Interviewer: The target is an HTH marR-type domain-containing protein, or possibly one domain of it: MTEDELFARRPLGMRMAMVVRQWRAIIDSAITDTGLTQSSWTVLMQLHQLGDNVSVSELAEVQGIELPPLMRTLSLLEKQGYLVRSTSPYDKRIRLLTLTAEGRAILEKLSCVIETYQERVTQTIPEADLATFSATLNQIACRLRNIREEDNKI

The starting nanobody, numbered sequentially along its chain, is: DVQLVESGGGLVQPGGSLRLSCAYSGSVSSILAVDWYRQAPGKERELVAGIALKPKYYADSTNYADSVKGRFTISRDSAKNTVYLQMNSLKPEDTAVYYCNAQRGGFGFSLLYWGQGTQVTVSS

Predicted structure:
Amino acid sequence: MTEDELFARRPLGMRMAMVVRQWRAIIDSAITDTGLTQSSWTVLMQLHQLGDNVSVSELAEVQGIELPPLMRTLSLLEKQGYLVRSTSPYDKRIRLLTLTAEGRAILEKLSCVIETYQERVTQTIPEADLATFSATLNQIACRLRNIREEDNKI
Amino acid sequence: DVQLVESGGGLVQPGGSLRLSCAYSGSVSSILAVDWYRQAPGKERELVAGIALKPKYYADSTNYADSVKGRFTISRDSAKNTVYLQMNSLKPEDTAVYYCNAQRGGFGFSLLYWGQGTQVTVSS
């Protein structure tokens, strides 16, 4: 039995988890020369979304993570020149975060790498099949949310 | 990077029509969807309509807020890299700044880009 045949016989939830792990491993390997980790580029992505002068507390809240691991990631990104910290003009205890031009450029580079791998993963899959997969995934997500809500009412 | 420029806003009487345009440029091949949002004074920004540019990553091609269904139509011209919002049967409650939003994304990431906004005013 081939590896592909063995994979197909595994439970659906296990296959979904394995695909996500394999995807993350490929991207992490492809960006190794940048010195960035998944945590690092997630922070850069969130700062892009939130805009300039975001407080560390706001960023921690949006990501749903504790301050100590976030502070380690911010220190790395600052050392590499991808963001700057400043003091709020209204309260000098508050640190504000802003992406640098280099931070925006590395985020663009990472986005392009990820897009290239997405194309490589899907290039042999018919667009109609990808659309059906996307619709089915949405249905599964909807069912999971509804089950969670039903169970919380009991 | 992605840039968005809205146009087509203005003053119109109740029952009138306007067509908004959102021209997108930059990394356009990776844009998955373009959405229209609006924000009335003192209100939160709300989704009005959205269109998938790459339906292989979305189940539906278009979607609408309940308050605009049947009156607004979103469409695109891929040759011009432009998304349109046709607004018919306009009401005073449609008065807002309308913003274009583009989602650039792939597996495991999503970057949102906003336009500067265009004012729509519906009044006598």
């Amino acid at each position: 039995m081939t590896e592909d045949e063995l994979f197909a016989r595994r439970p659906l939830g296990m296959r979904m988890a394995m695909v996500v792990r394999q995807w993350r491993a490929i991207i992490d390997s492809a960006i190794t020369d940048t010195g960035l980790t998944q945590s690092s580029w997630t922070v850069l992505m969130q700062l892009h979304q939130l805009g300039d002068n975001v407080s560390v507390s706001e960023l921690a809240e949006v990501q749903g993570i504790e301050l100590p691991p976030l502070m380690r990631t911010l220190s790395l990104l600052e050392k590499q020149g991808y963001l700057v910290r400043s003091t709020s003009p209204y309260d000098k205890r508050i640190r504000l975060l802003t992406l640098t031009a280099e931070g925006r450029a590395i985020l663009e580079k990472l986005s392009c790498v990820i897009e290239t791998y997405q194309e490589r993963v899907t290039q042999t899959i018919p667009e109609a099949d990808l659309a059906t997969f996307s619709a089915t995934l949405n249905q599964i997500a909807c069912r999971l949310r509804n089950i969670r809500e039903e169970d919380n009412k009991i | 990077d992605v840039q968005l420029v809205e146009s087509g806003g203005g003053l119109v009487q109740p029952g009138g029509s306007l067509r908004l345009s959102c021209a997108y440029s930059g990394s356009v091949s990776s844009i998955l969807a373009v959405d229209w949002y609006r924000q009335a004074p003192g209100k939160e920004r709300e989704l009005v309509a959205g269109i998938a540019l790459k339906p292989k990553y979305y189940a539906d091609s278009t979607n609408y807020a309940d308050s605009v269904k049947g009156r607004f139509t979103i469409s695109r011209d891929s040759a011009k890299n432009t998304v349109y919002l046709q607004m018919n049967s306009l009401k005073p409650e449609d008065t807002a700044v309308y913003y274009c939003n583009a989602q650039r994304g792939g597996f495991g990431f999503s970057l949102l880009y906003w336009g500067q906004g265009t004012q729509v005013t519906v009044s006598s």

Designer: All structures here are computed, and every binding outcome is judged from those models rather than measured.

Interviewer: What does F109→T/L111→F do in the binder's CDR3?

Designer: Predicted affinity falls sharply, and no reliable binding pose emerges. In the starting design, F109 lies against the target's W41, S111, I114 and E115, while L111 rests on its M45, H48 and L107. Threonine may cover too little of this largely hydrophobic surface, or phenylalanine may crowd its site. The starting design remains the current lead.

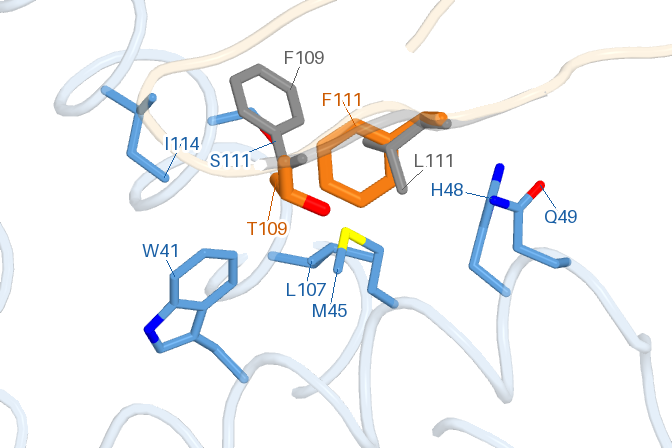
F109→T/L111→F is overlaid on the earlier pose near target W41, M45, H48 and I114, with old side chains gray, new ones orange and target residues blue. Dashes in these pictures mark polar contacts in a single prediction; the description keeps to bonds found in a majority of the models.

Interviewer: And F109→N/L112→K, in the same loop?

Designer: This also brings a large fall in predicted affinity, with no dependable pose. Binder L112 packs against target Q49, and its backbone hydrogen-bonds to target H48 and Q49. Lysine could in principle keep those bonds, but adds a charge, while asparagine puts a polar amide where F109 offers a hydrophobic ring. Either could be responsible.

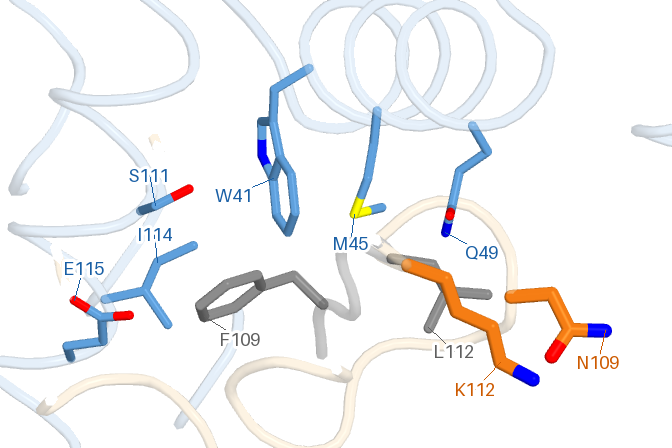
F109→N/L112→K is superimposed on the earlier pose beside target W41, Q49 and I114.

Interviewer: How does R104→Y/G105→N fare, also in CDR3?

Designer: Predicted affinity drops steeply, and the binder finds no settled position. Its R104 forms salt bridges with target E108 and E115, which uncharged tyrosine cannot reproduce. Its G105 only grazes target E115 and Q118, but glycine may permit a bend that asparagine hinders.

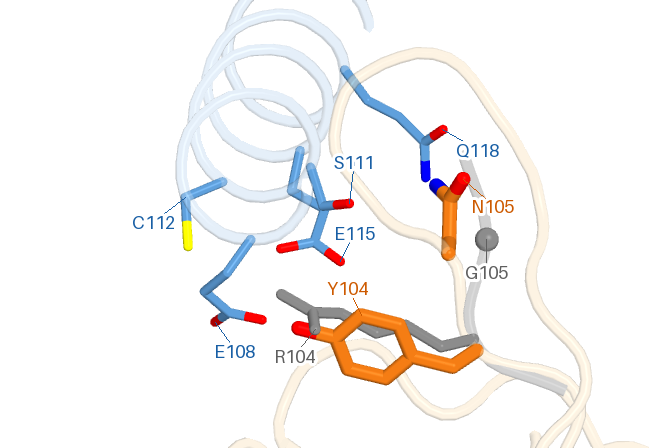
R104→Y/G105→N appears on the earlier pose with target E108, E115 and Q118.

Interviewer: What about A33→I on its own, in CDR1?

Designer: Predicted affinity falls a long way, leaving no convincing pose. Binder A33 makes no consistent contact with the target, so contacts don't explain this. Isoleucine branches close to the backbone and might disturb how the nanobody's loops sit.

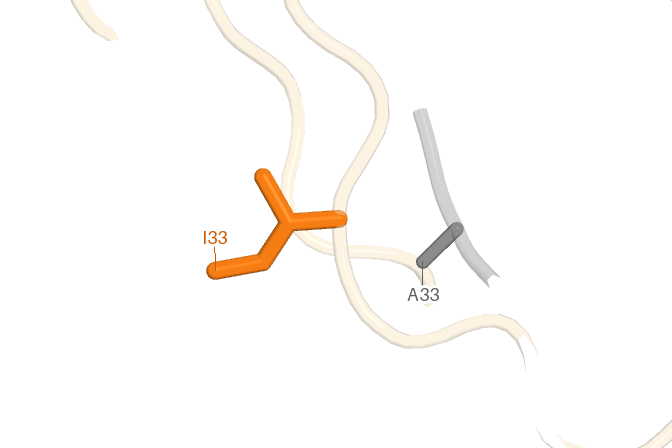
A33→I is shown with no target residue close enough to draw.

Interviewer: What happens with F109→W/L111→W?

Designer: The loss of predicted affinity is large, and the pose is again uncertain. Both binder positions stay hydrophobic, but tryptophan is bulkier than either original residue. The surface around target W41, M45 and H48 may lack room for both at once.

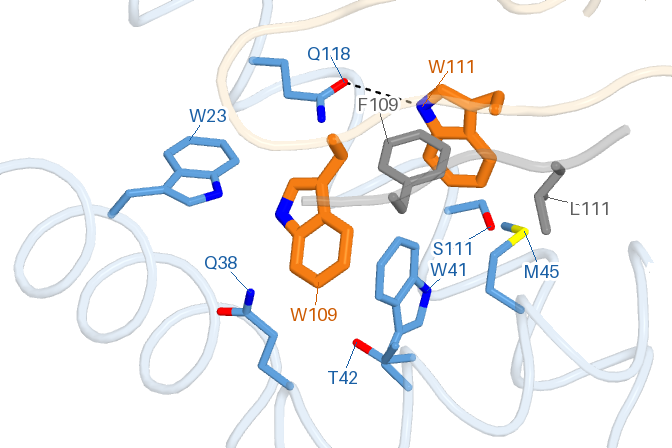
F109→W/L111→W is drawn with target residues including W23, W41 and M45.

Interviewer: And S30→P/F109→V, spanning CDR1 and CDR3?

Designer: Predicted affinity falls heavily, with no trustworthy pose. Binder S30 touches and hydrogen-bonds to target E115, whereas proline has no hydroxyl and stiffens the backbone. Valine is hydrophobic but has less reach than F109. Every variant so far that replaces F109 fares badly, which suggests the ring fits well, though each also changes something else.

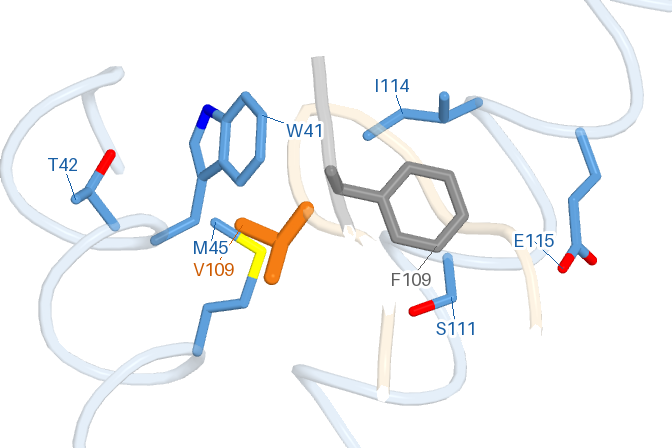
F109→V is laid onto the earlier pose near target W41, M45 and I114.

Interviewer: What comes of A33→L/P55→L, in CDR1 and CDR2?

Designer: Predicted affinity rises, and this variant becomes the current lead. Neither leucine contacts the target consistently, and the old P55 only brushes target A131. The gains appear elsewhere: binder K56 forms a salt bridge and Y57 a hydrogen bond with target E119, while the backbone of binder A59 bonds to target S134. Binder S30 and F109 stop packing against target E115.

I infer that CDR2 settles differently, though neither replacement can take the credit alone. Given the A33→I result, size alone seems a poor guide at position 33.

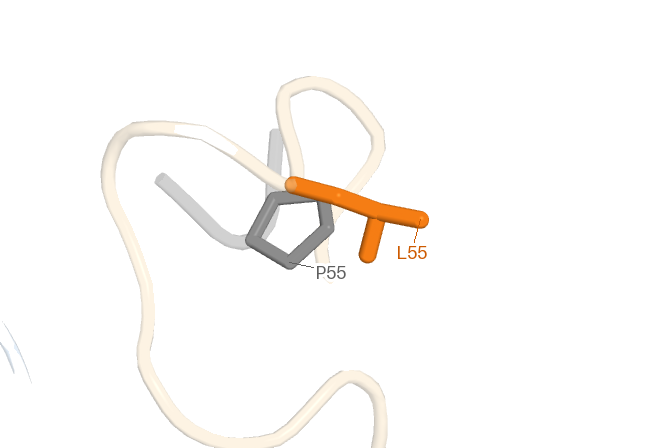
P55→L is shown without target residues, as none lies near enough.

Interviewer: On that background, what does F107→I do in CDR3?

Designer: It lowers predicted affinity sharply. Binder F107 packs against target V20 and W23, with a backbone hydrogen bond to target Q118. Isoleucine keeps that bond, adds one to W23 and packs against W23 and Q118, but loses V20. Meanwhile, binder Y57 loses its packing on target Q118 and its bond to E119, and binder A59 lets go of target S134. The aromatic ring may help hold an orientation that also suits CDR2.

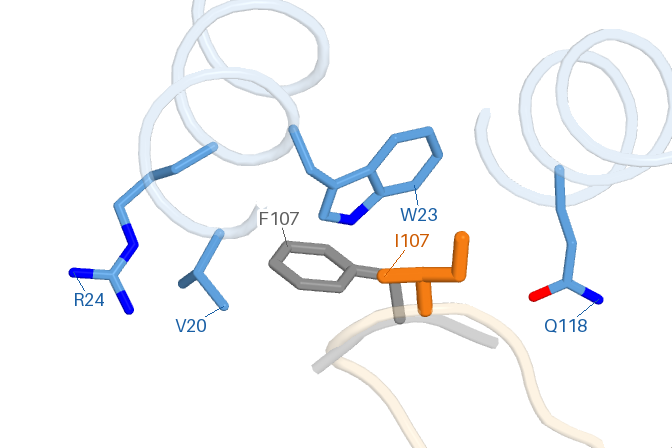
F107→I is shown among target V20, W23, R24 and Q118.

Interviewer: How about S30→G/L112→I?

Designer: This pair raises predicted affinity and takes over as the current lead. Glycine gives up the hydrogen bond from binder S30 to target E115, while isoleucine preserves the backbone bond to target H48 and the packing on Q49. Elsewhere, the backbone of binder G105 now bonds to target E115, and binder Y57 packs against target T122. A small repositioning may outweigh the lost bond, but which replacement drives it is unresolved.

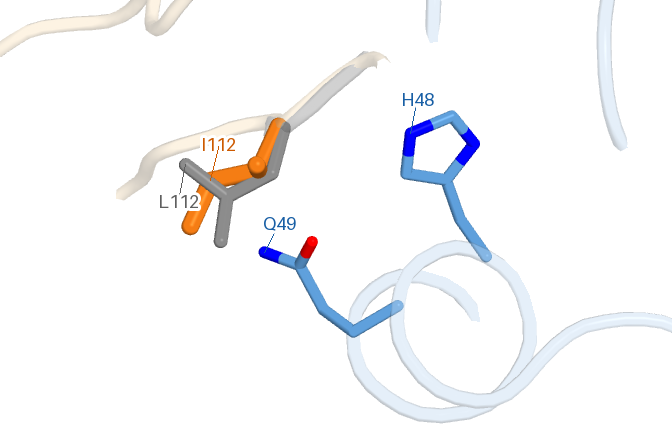
L112→I is drawn beside target H48 and Q49.

Interviewer: What is the result of Y57→V/R104→M, in CDR2 and CDR3?

Designer: A steep fall in predicted affinity, with no well-defined pose. Binder Y57 now packs against target Q118 and T122, hydrogen-bonds to E119 and T122, and bonds to S134 through its backbone. Valine has neither its reach nor its hydroxyl. Methionine keeps much of R104's length but lacks the charge that pairs with target E108 and E115.

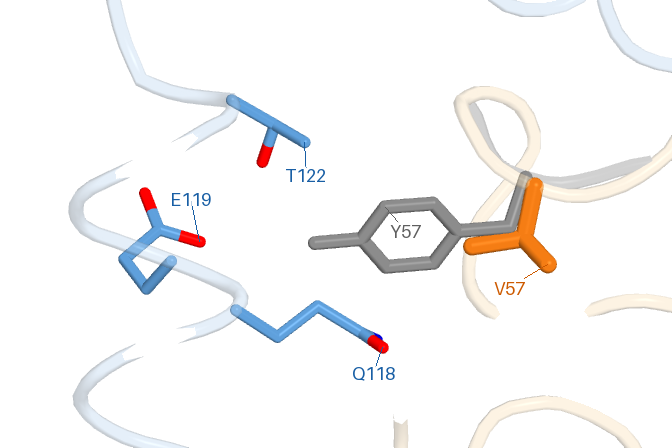
Y57→V is shown near target Q118, E119 and T122.

Interviewer: And Y57→I alone?

Designer: Predicted affinity falls. Isoleucine retains the backbone bond to target S134 but loses the contacts with Q118, E119 and T122. This isolates the tyrosine's contribution, and suggests that hydrophobicity alone cannot serve this polar stretch of helix.

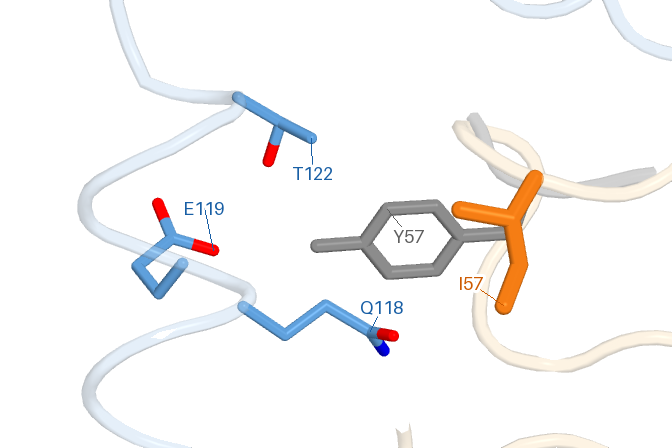
Y57→I appears alongside target Q118, E119 and T122.

Interviewer: What about its CDR2 neighbor, with Y58→W?

Designer: That variant also comes out lower in predicted affinity. Tyrosine and tryptophan both just skim target A131 and S134, so the larger ring gains nothing evident, and the contacts leave the fall unexplained.

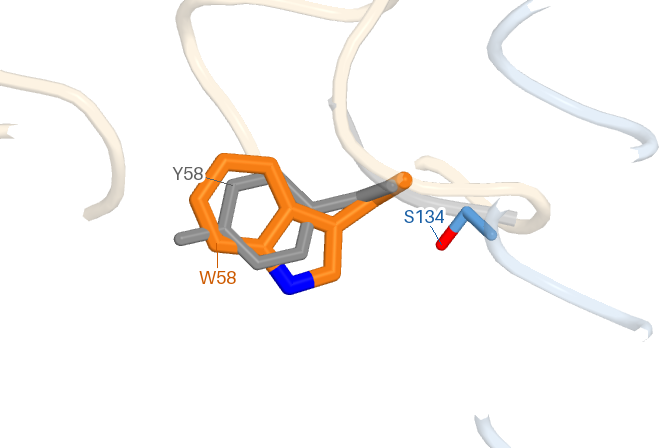
Y58→W is drawn with target S134.

Interviewer: How does Y57→T compare with the current lead?

Designer: Its predicted affinity is lower. As with isoleucine, only the backbone bond to target S134 survives. Threonine has a hydroxyl, but probably holds it too near the backbone to reach target E119 or T122.

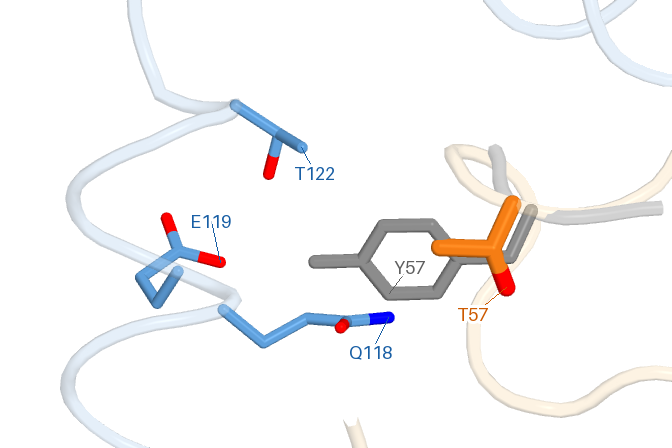
Y57→T is shown with target Q118, E119 and T122.

Interviewer: And Y58→N/F107→P?

Designer: Predicted affinity plunges, and the model cannot place the binder reliably. Binder Y58 makes only glancing contacts, while F107 in the current lead packs against target V20, W23 and R24. Proline removes that ring and constrains CDR3. That fits the F107→I result, although the asparagine may contribute too.

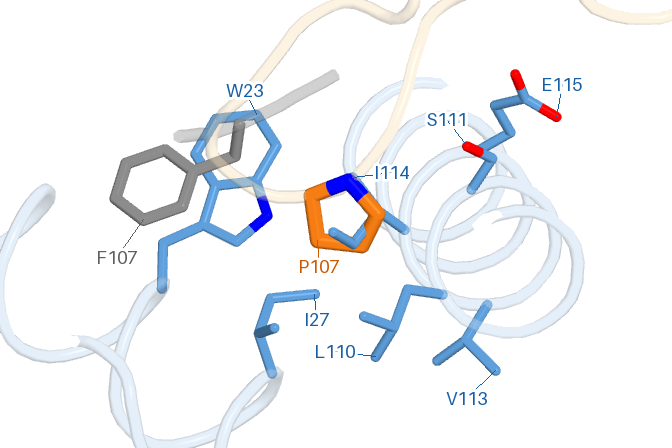
F107→P is overlaid on the earlier pose near target W23, I27 and I114.

Interviewer: What does Y57→D/G105→A give?

Designer: Predicted affinity falls far, without a credible pose. Aspartate removes the tyrosine's ring and brings a negative charge toward target E119, which may repel it. Alanine adds a methyl group where binder G105 bonds to target E115 through its backbone, and could strain that arrangement.

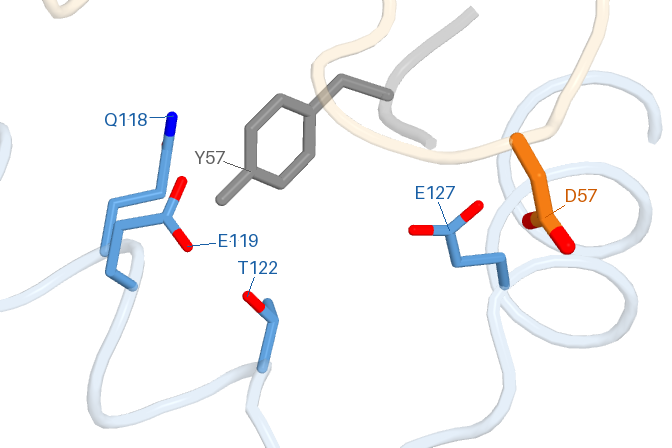
Y57→D is placed on the earlier pose among target Q118, E119, T122 and E127.

Interviewer: And R104→V/G106→M in CDR3?

Designer: Here too the fall in predicted affinity is large and the pose unresolved. Valine cannot form the salt bridges to target E108 and E115. Binder G106 lightly touches target I114 and Q118, where methionine may not fit. All the R104 replacements remove the charge and fare badly, but none occurs alone.

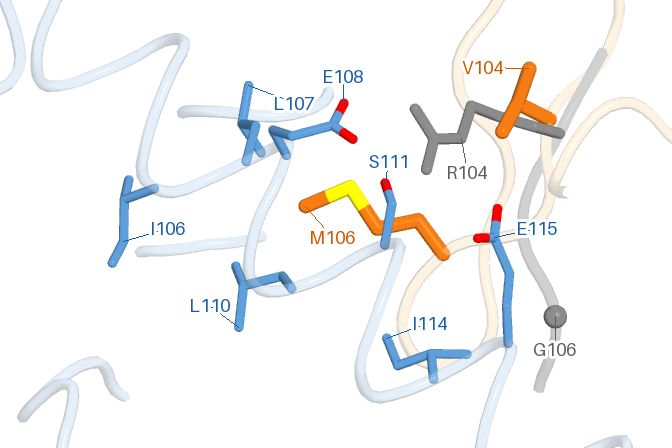
R104→V/G106→M is superimposed on the earlier pose near target E108, I114 and E115.

Interviewer: What about G108→E in the binder's CDR3?

Designer: Predicted affinity rises, making this the current lead. The glycine has no lasting target contact, whereas the glutamate forms a salt bridge with target R24 and a hydrogen bond with target Q38. Binder F107 also gains packing against target I27. The acidic side chain appears to reach previously unused polar partners beside the hydrophobic patch.

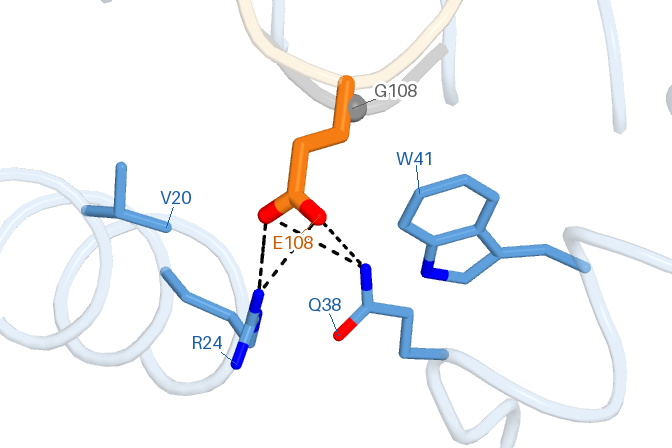
G108→E is shown with target V20, R24, Q38 and W41.

Interviewer: Which design is best overall?

Designer: That one, carrying S30→G/A33→L/P55→L/G108→E/L112→I. Its predicted affinity is far above the start's, and its interface is confidently modelled.

Its sequence is: DVQLVESGGGLVQPGGSLRLSCAYSGSVSGILLVDWYRQAPGKERELVAGIALKLKYYADSTNYADSVKGRFTISRDSAKNTVYLQMNSLKPEDTAVYYCNAQRGGFEFSLIYWGQGTQVTVSS

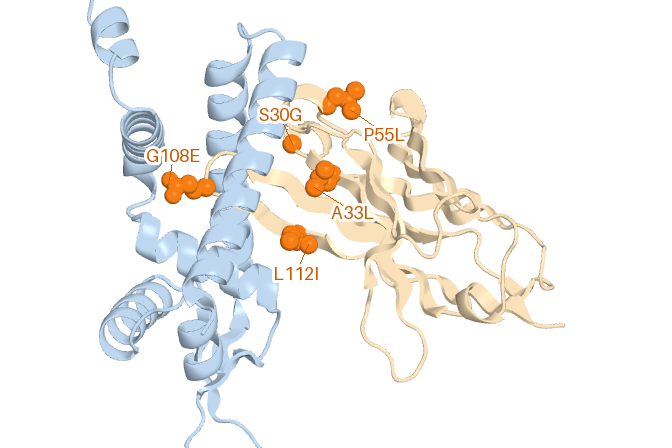
The final complex has the target in pale blue, the binder in pale orange and the side chains that differ from the start as orange spheres.

Interviewer: So what does this target want from a binder?

Designer: The predictions favor a CDR3 with well-fitted hydrophobic side chains. Binder F107 covers target V20, W23, R24 and I27, and binder F109 covers target W41, M45, L107, L110, S111 and I114. Binder L111, I112 and Y113 extend the interface around target H48 and Q49.

Around that core, they favor complementary charges: binder R104 against target E108 and E115, binder E108 against target R24, and binder K56 against target E119. Binder position 57 suits tyrosine, which both packs and hydrogen-bonds along the helix carrying target Q118, E119 and T122.

Single replacements argue against shorter side chains at binder position 57, isoleucine at 33 or 107, and tryptophan at 58. With less certainty, because the evidence comes from pairs, the predictions also disfavor removing the charge at binder position 104, resizing F109 or L111, and adding side chains at G105 or G106.